Mutating a nanobody against a copper-binding protein from Sphingomonas

A methionine on a loop is the landmark of this site on a copper-binding protein from Sphingomonas. Together with two methionines on a nearby strand, it offers the binder, a nanobody, a flexible and nonpolar surface.

The target: MTTKSIIIAGTALLLAPGSTTAWAQSAKPAAAAKVGTGAGTITALDTRAGTVTIKHGAIPAIGWPAMTMTFRASPPTLLKNLRTGQRVGFTAKAQGMNAEVTAIRPQ

The starting nanobody: QVQLVESGGGLVQAGGSLRLSCTASGRTSDLQAVAWFRQAPGKERDRVSAIFLESGFAWYHDSVKGRFTISRDNAKNTVYLQMNSLKPEDTAVYYCAAYKPGTYFGESTADYWGQGTQVTVSS

Computed backbone of the complex, before any changes:
């Protein structure tokens, strides 16, 4: 699935209802997402929900310490052929307290 | 099975400070995170700050970053919100929320809520 991001430049939000407008709103609670590589052990999987729980080491690039987190996989098909107990390397894309896994494979 | 009790709210002049506490009782051992939300009159309830209890990693909404500090004392099952440099815009009922392990730590996914404590900041 292809997703297009649309960035509105400048101060495009004024405005008058009769004006063009519109893409101004998309920018911003989105502090820039950070991407990092982690490693850990899968402690739970839910392939129907598309989630994986990993007890992982620190992920310095996103500022996360070692902890156990449940991640949504994006896309959910990344979780095919994984099982609990596997050691994995993974890429997390994080924004605040929320993160998703965008790549994952056995180690 | 978890009760959350907030305390520390009150009336304070702009520029002042308050420290809120959220104490959990009951089956607290599988909680992963605690968040503070606030709701001003006529507004939606918004998350102000949150903390992962295991690691201490904290998040802040941009409107409070640098002024508010969230912390936890796991031995007392308590999370604190230190609120400094308060502004009239910070006036709201503040709620703590607690979370079992999950993928998203927002209003609709909280497992437990406190009853709220009023914070009023006068100009």
């Amino acid at each position: 699935m292809t997703t297009k991001s649309i960035i509105i430049a400048g101060t495009a939000l004024l405005l008058a209802p009769g004006s063009t407008t519109a893409w101004a709103q998309s920018a911003k609670p989105a502090a820039a997402a950070k991407v990092g590589t982690g490693a850990g052990t899968i402690t739970a999987l839910d392939t129907r929900a598309g989630t994986v729980t990993i007890k992982h080491g620190a992920i310095p690039a996103i500022g996360w310490p070692a902890m156990t987190m449940t991640f949504r996989a994006s896309p959910p098909t990344l979780l095919k052929n994984l099982r609990t107990g596997q050691r994995v390397g993974f890429t997390a894309k994080a924004q605040g307290m929320n993160a998703e896994v965008t790549a994952i494979r056995p180690q | 099975q978890v009760q959350l009790v907030e305390s520390g709210g009150g009336l304070v002049q702009a520029g002042g400070s308050l420290r809120l506490s959220c104490t959990a009782s009951g089956r607290t051992s599988d909680l992963q995170a605690v968040a503070w939300f606030r709701q001003a009159p006529g507004k939606e309830r918004d998350r102000v700050s949150a903390i992962f209890l295991e690691s201490g990693f904290a998040w802040y909404h941009d409107s409070v970053k640098g002024r508010f500090t969230i912390s936890r004392d796991n031995a007392k099952n308590t999370v604190y919100l230190q609120m400094n440099s308060l502004k009239p815009e910070d006036t709201a009922v503040y709620y703590c929320a607690a979370y079992k392990p999950g993928t998203y730590f927002g209003e609709s996914t909280a497992d437990y809520w406190g009853q709220g404590t009023q914070v009023t900041v006068s100009s």

All structures and all gains or losses in binding described here are computed predictions, untested by experiment. Residues are numbered sequentially along each chain, not by an antibody scheme.

The loop methionine is the target's Met97, initially contacted by the binder's Ala50, Phe52 and Trp59 in CDR2 and Phe105 in CDR3. The target's Met67 and Met69 meet the binder's Gln32, Phe52, Ser55 and Phe105 between them. At the edges, the binder's Phe57 rests on the target's Trp64 and Pro65, and its Tyr104 on Asn98. Each trial mutates the incumbent, the best design so far.

Trial 1 is G102N in CDR3, where the glycine only grazes the target's Thr70. The variant scores above the starting design and becomes the incumbent. The asparagine also just grazes Thr70, so contacts do not explain the gain, though replacing glycine may steady the loop.

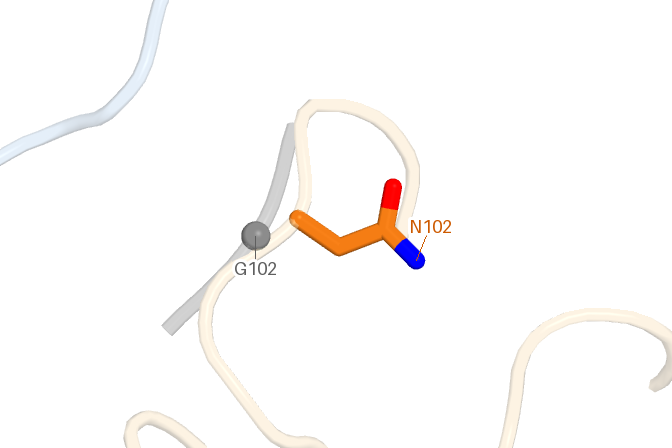
G102N, with the old side chain gray and the new one orange; target residues, blue in these close-ups, are too distant to appear here. Each close-up shows one of several predicted models, with close polar atoms joined by dashes; a bond that most other predictions lack is treated as absent in the text.

Trial 2, A33V, changes a CDR1 alanine that scarcely reaches the target's Met97. It scores above the incumbent and is kept. Valine packs against Met97, and the binder's Phe57 gains contact with Met67. Two extra methyl groups probably fill a small gap beside the methionine.

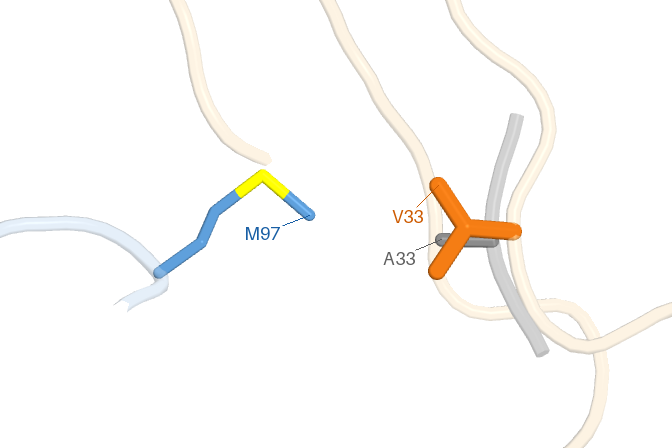
A33V beside the target's Met97.

In trial 3, S55Q replaces a CDR2 serine lying against the target's Met67. The result scores below the incumbent. Glutamine touches Pro65 as well as Met67, but the binder's Glu54 loses its hydrogen bond to the backbone of the target's Thr68. The longer side chain may disturb its neighbor's placement.

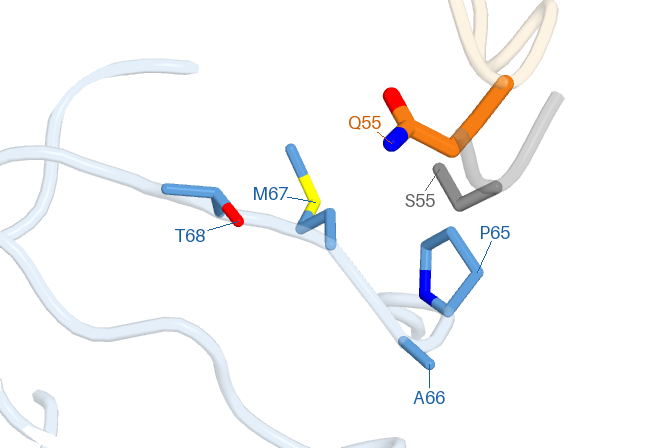
S55Q with the target's Pro65, Ala66, Met67 and Thr68.

Trial 4, E54L, changes that CDR2 glutamate, the partner of the Thr68 backbone. This variant scores far below the incumbent. Leucine finds no stable contact with the target, and a hydrocarbon side chain has no way to form the hydrogen bond.

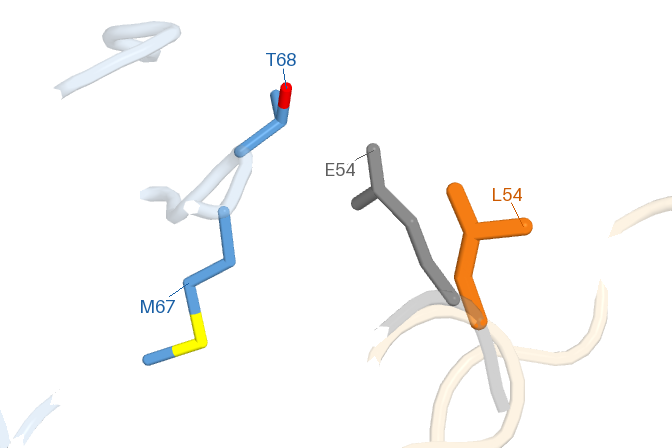
E54L near the target's Met67 and Thr68.

Trial 5 is V33R, at the valine packed against the target's Met97. It scores far below the incumbent. Arginine only brushes Met69, and the nanobody shifts. The binder's Arg47 gains a hydrogen bond to Asn98 and its Tyr104 reaches Thr70 and Phe71, but Glu54, Ser55 and Thr103 lose their contacts with the target's Thr68, Met67 and Thr70, respectively. A long, charged side chain seems a poor fit for this small nonpolar space.

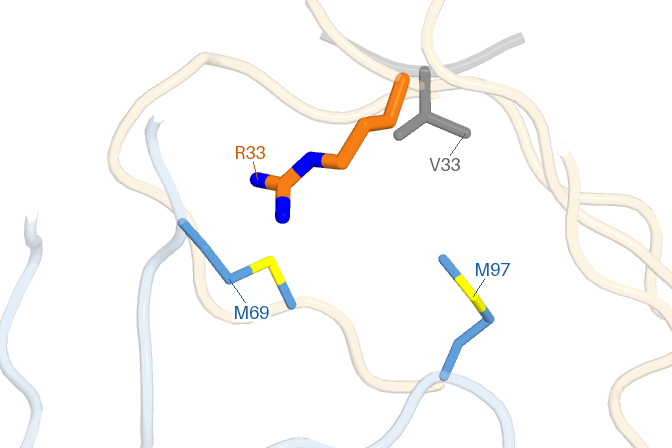
V33R with the target's Met69 and Met97.

Trial 6, Y104F, removes the hydroxyl from the CDR3 tyrosine resting on the target's Asn98. It scores about level with the incumbent, so tyrosine stays. Phenylalanine keeps the contact, suggesting that the ring does the work in this pose.

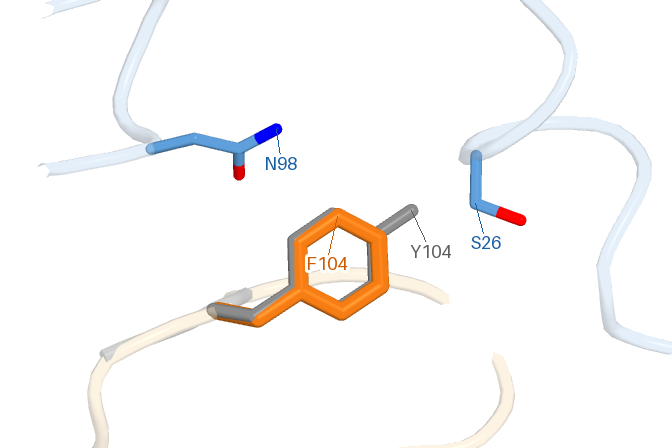
Y104F near the target's Ser26 and Asn98, with the old binder laid onto the new pose.

In trial 7, F52L replaces a CDR2 ring that spans the target's Met69 and Met97. The variant scores far below the incumbent, and its placement on the target is uncertain. Aromatic rings pack well against methionine sulfur, and leucine may be too small to bridge both side chains.

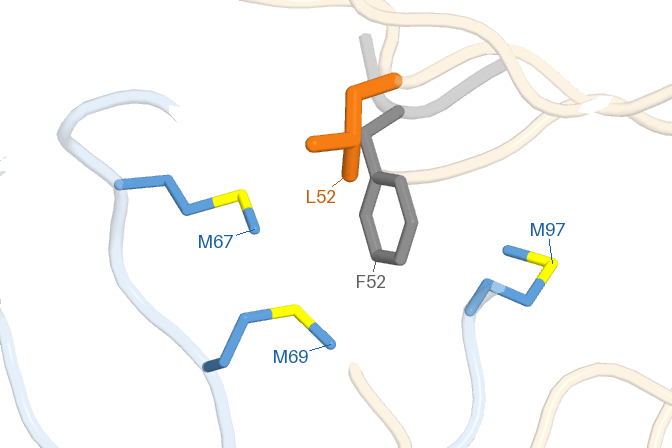
F52L among the target's Met67, Met69 and Met97.

Trial 8, E54S, puts serine in place of the glutamate bonded to the target's Thr68 backbone. It scores far below the incumbent. Serine makes only glancing contact with Thr68. It can form hydrogen bonds but is probably too short for this one.

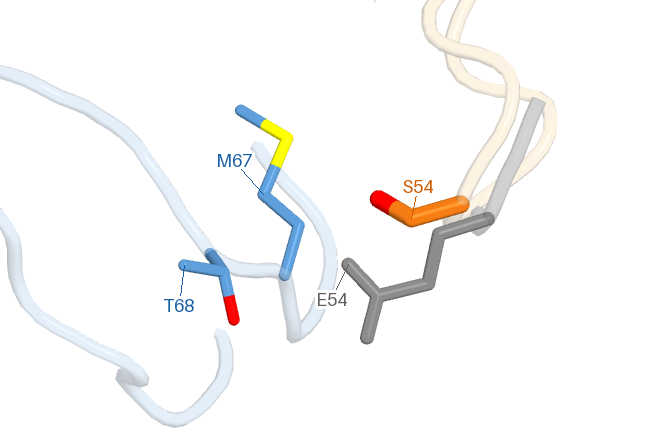
E54S near the target's Met67 and Thr68.

Trial 9 is F105T in CDR3, where the incumbent's phenylalanine only lightly touches the target's Met97. The mutant scores far below the incumbent, and no reliable pose emerges. So slight a contact hardly explains the drop, but a small, polar threonine may cover the methionine surface poorly or alter the loop.

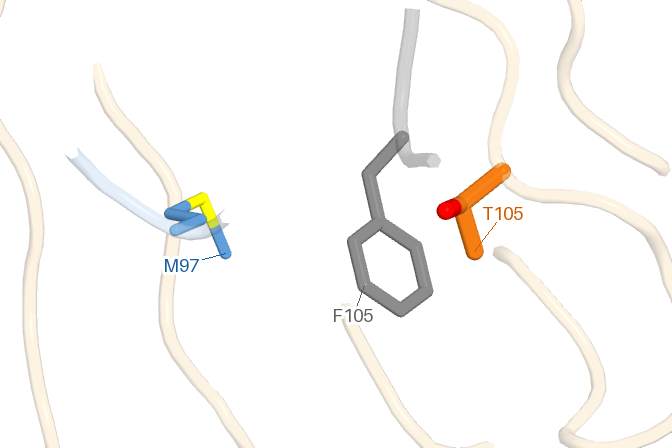
F105T near the target's Met97, with the variant laid onto the earlier pose.

With E54Q, trial 10 swaps the carboxylate that bonds to the target's Thr68 backbone for an amide. The outcome scores below the incumbent. Glutamine has similar reach yet holds no lasting contact, which suggests that the charged group matters as well as the length.

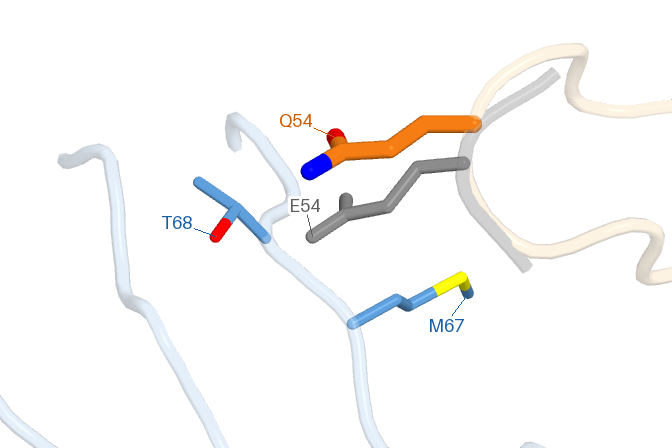
E54Q near the target's Met67 and Thr68.

Trial 11, A50I, enlarges a CDR2 alanine already packed against the target's Met97. It scores far below the incumbent. Isoleucine still contacts Met97, and the binder's Phe57 now does too, but the pose moves. The binder's Val33 leaves Met97, and both Gln32 and Glu54 lose hydrogen bonds to the Thr68 backbone. There appears to be no room for the added bulk.

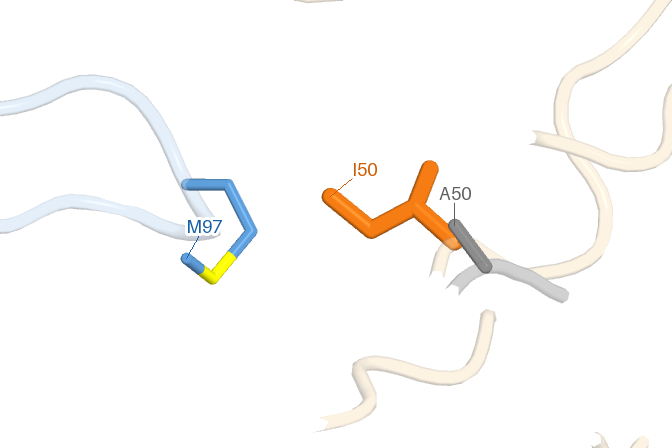
A50I against the target's Met97.

In trial 12, T103S takes a methyl group from the CDR3 threonine lying on the target's Thr70 and Phe71. The variant scores below the incumbent. Serine keeps both contacts, while the binder's Phe57 loses Met67. The link is unclear, although threonine's branching may help hold the loop in shape.

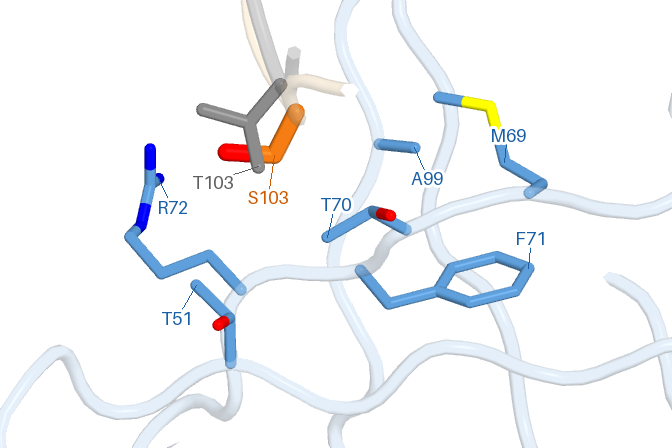
T103S with the target's Thr51, Met69, Thr70, Phe71, Arg72 and Ala99.

Trial 13, Y104G, removes the whole side chain that rests on the target's Asn98. It scores far below the incumbent, with no dependable pose. Since phenylalanine is tolerated here, the likely causes are the missing ring and a looser CDR3.

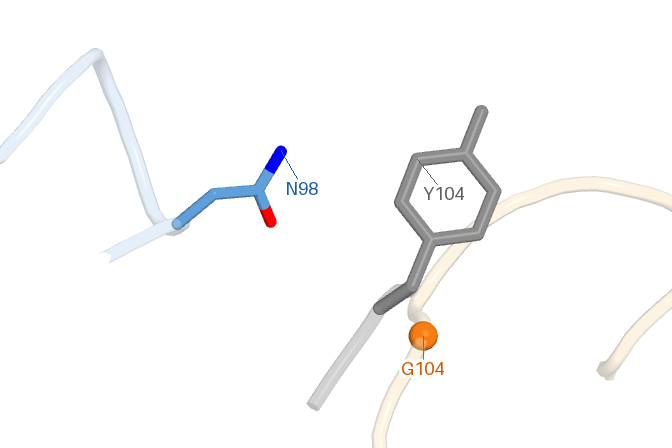
Y104G near the target's Asn98, with the variant laid onto the earlier pose.

Trial 14 is E54A, again at the glutamate bonded to the target's Thr68 backbone. Alanine scores below the incumbent and makes no steady contact. All four replacements lack the hydrogen bond, which points to its value in this pose, but the contacts do not show why leucine and serine cost more than glutamine and alanine.

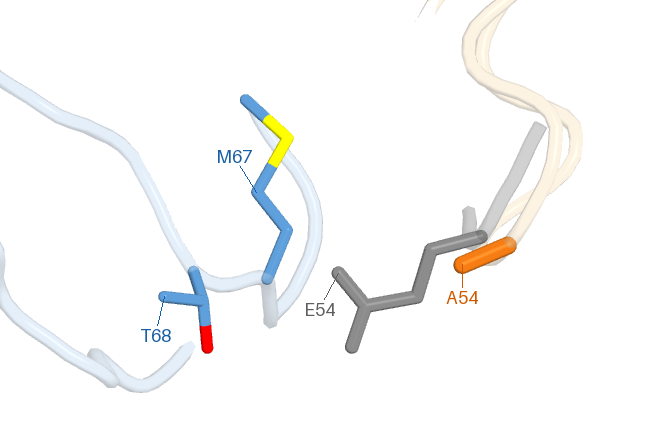
E54A near the target's Met67 and Thr68.

In trial 15, S55D changes the serine against the target's Met67. The design scores far below the incumbent and cannot be placed with confidence. A negative charge beside both a methionine and the binder's own Glu54 is plausibly unfavorable. Taken with the glutamine result, this suggests the position suits something small and neutral.

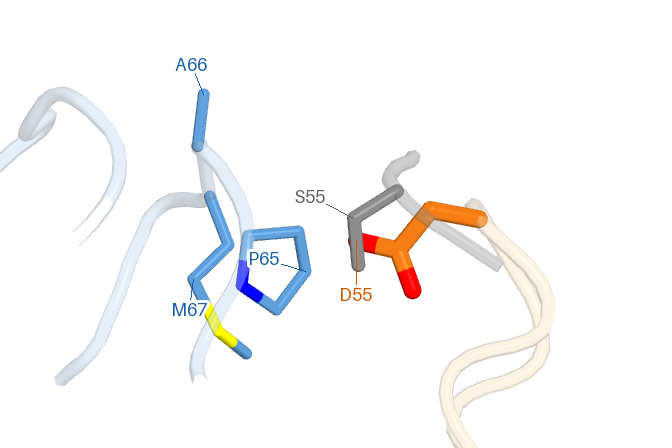
S55D with the target's Pro65, Ala66 and Met67.

Trial 16, F105L, replaces the phenylalanine that lightly touches the target's Met97. It scores far above the incumbent and takes its place. Leucine packs on both Met69 and Met97, and the nanobody settles into a different pose. In the framework, the binder's Asp46 forms a salt bridge with the target's Lys28, and Arg47 a hydrogen bond to Asn98. The binder's Asn102 now hydrogen-bonds to Thr53. Meanwhile Val33 and Ala50 leave Met97, and Glu54 gives up its bond to Thr68. Leucine, nonpolar unlike threonine and more compact than phenylalanine, probably fits the methionines in a way that brings the new polar partners within reach.

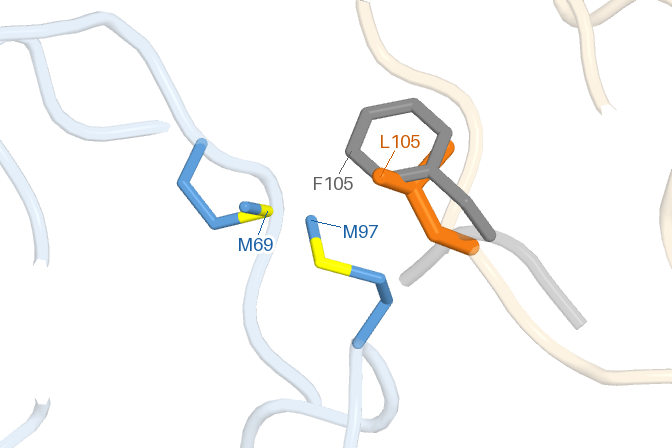
F105L with the target's Met69 and Met97, the old binder laid onto the new pose.

Trial 17, E107D, shortens a CDR3 glutamate that only skims the target's Asn98. It scores roughly even with the incumbent, and glutamate stays. Aspartate retains the charge and the marginal contact, as might be expected at the rim of an interface.

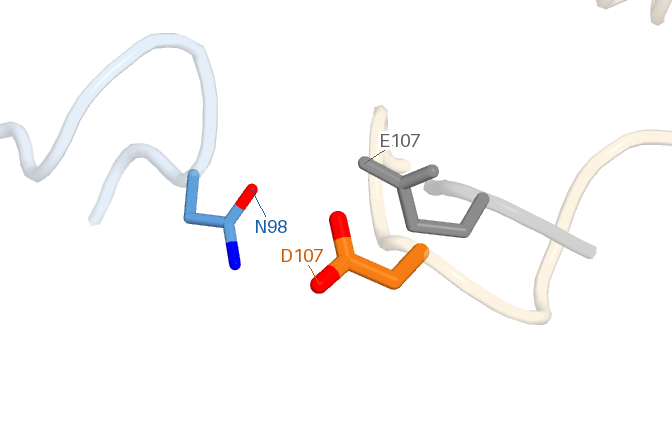
E107D near the target's Asn98.

Trial 18 applies Y104F to the shifted pose, where the tyrosine lies against the target's Arg72, Asn98 and Ala99. Here it scores far below the incumbent. Phenylalanine keeps Arg72 and Asn98 but loses Ala99. The hydroxyl may now contribute to the fit, although no hydrogen bond is seen. A mutation that is neutral in one pose can be costly in another.

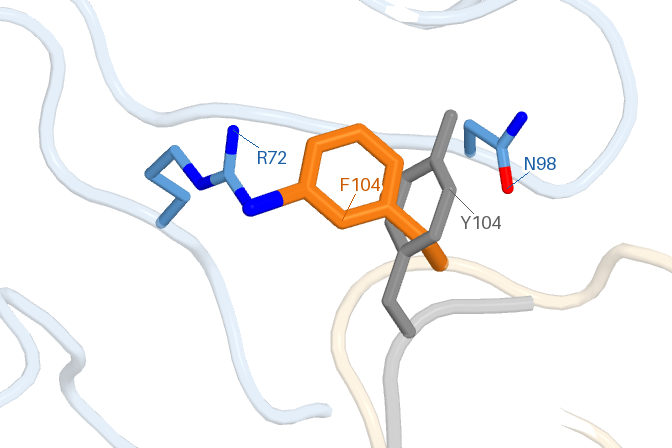
Y104F with the target's Arg72 and Asn98, the old binder laid onto the new pose.

The best design overall carries A33V+G102N+F105L. It scores far above the start, and its interface is predicted with confidence.

Its sequence: QVQLVESGGGLVQAGGSLRLSCTASGRTSDLQVVAWFRQAPGKERDRVSAIFLESGFAWYHDSVKGRFTISRDNAKNTVYLQMNSLKPEDTAVYYCAAYKPNTYLGESTADYWGQGTQVTVSS

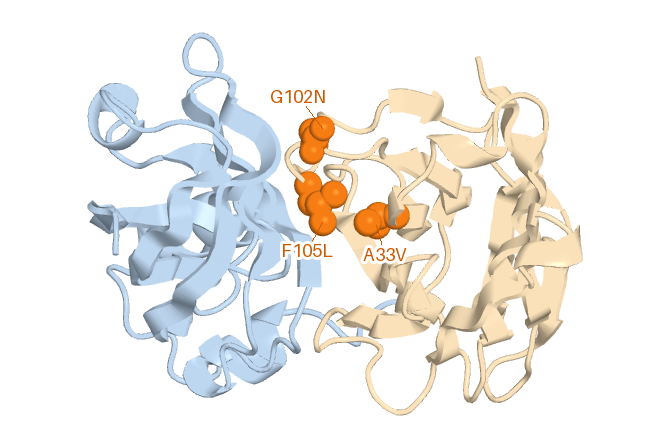
The final complex, with the target pale blue, the binder pale orange and the side chains that differ from the start as orange spheres.

The predictions favor a binder that covers the target's Met67, Met69 and Met97 with well-fitted nonpolar side chains: an aromatic Phe52 across all three, and Leu105 on Met69 and Met97. The binder's Phe57 and Trp59, never mutated, extend this cover to Trp64, Pro65 and Gly96. Position 104 favors tyrosine, lying against Arg72, Asn98 and Ala99. Around this core, the modelled polar links run from the binder's Gln32 to the Thr68 backbone, Asp46 to Lys28, Arg47 to Asn98 and Asn102 to Thr53.

In the earlier pose, the predictions also favor valine at binder position 33, alanine at 50, glutamate at 54, serine at 55 and threonine at 103, none of them retested after the shift. They argue against bulk or charge in the tight spaces beside the methionines, against leucine at 52, threonine at 105 and glycine at 104, and against assuming that a tolerated mutation stays tolerated once the pose moves.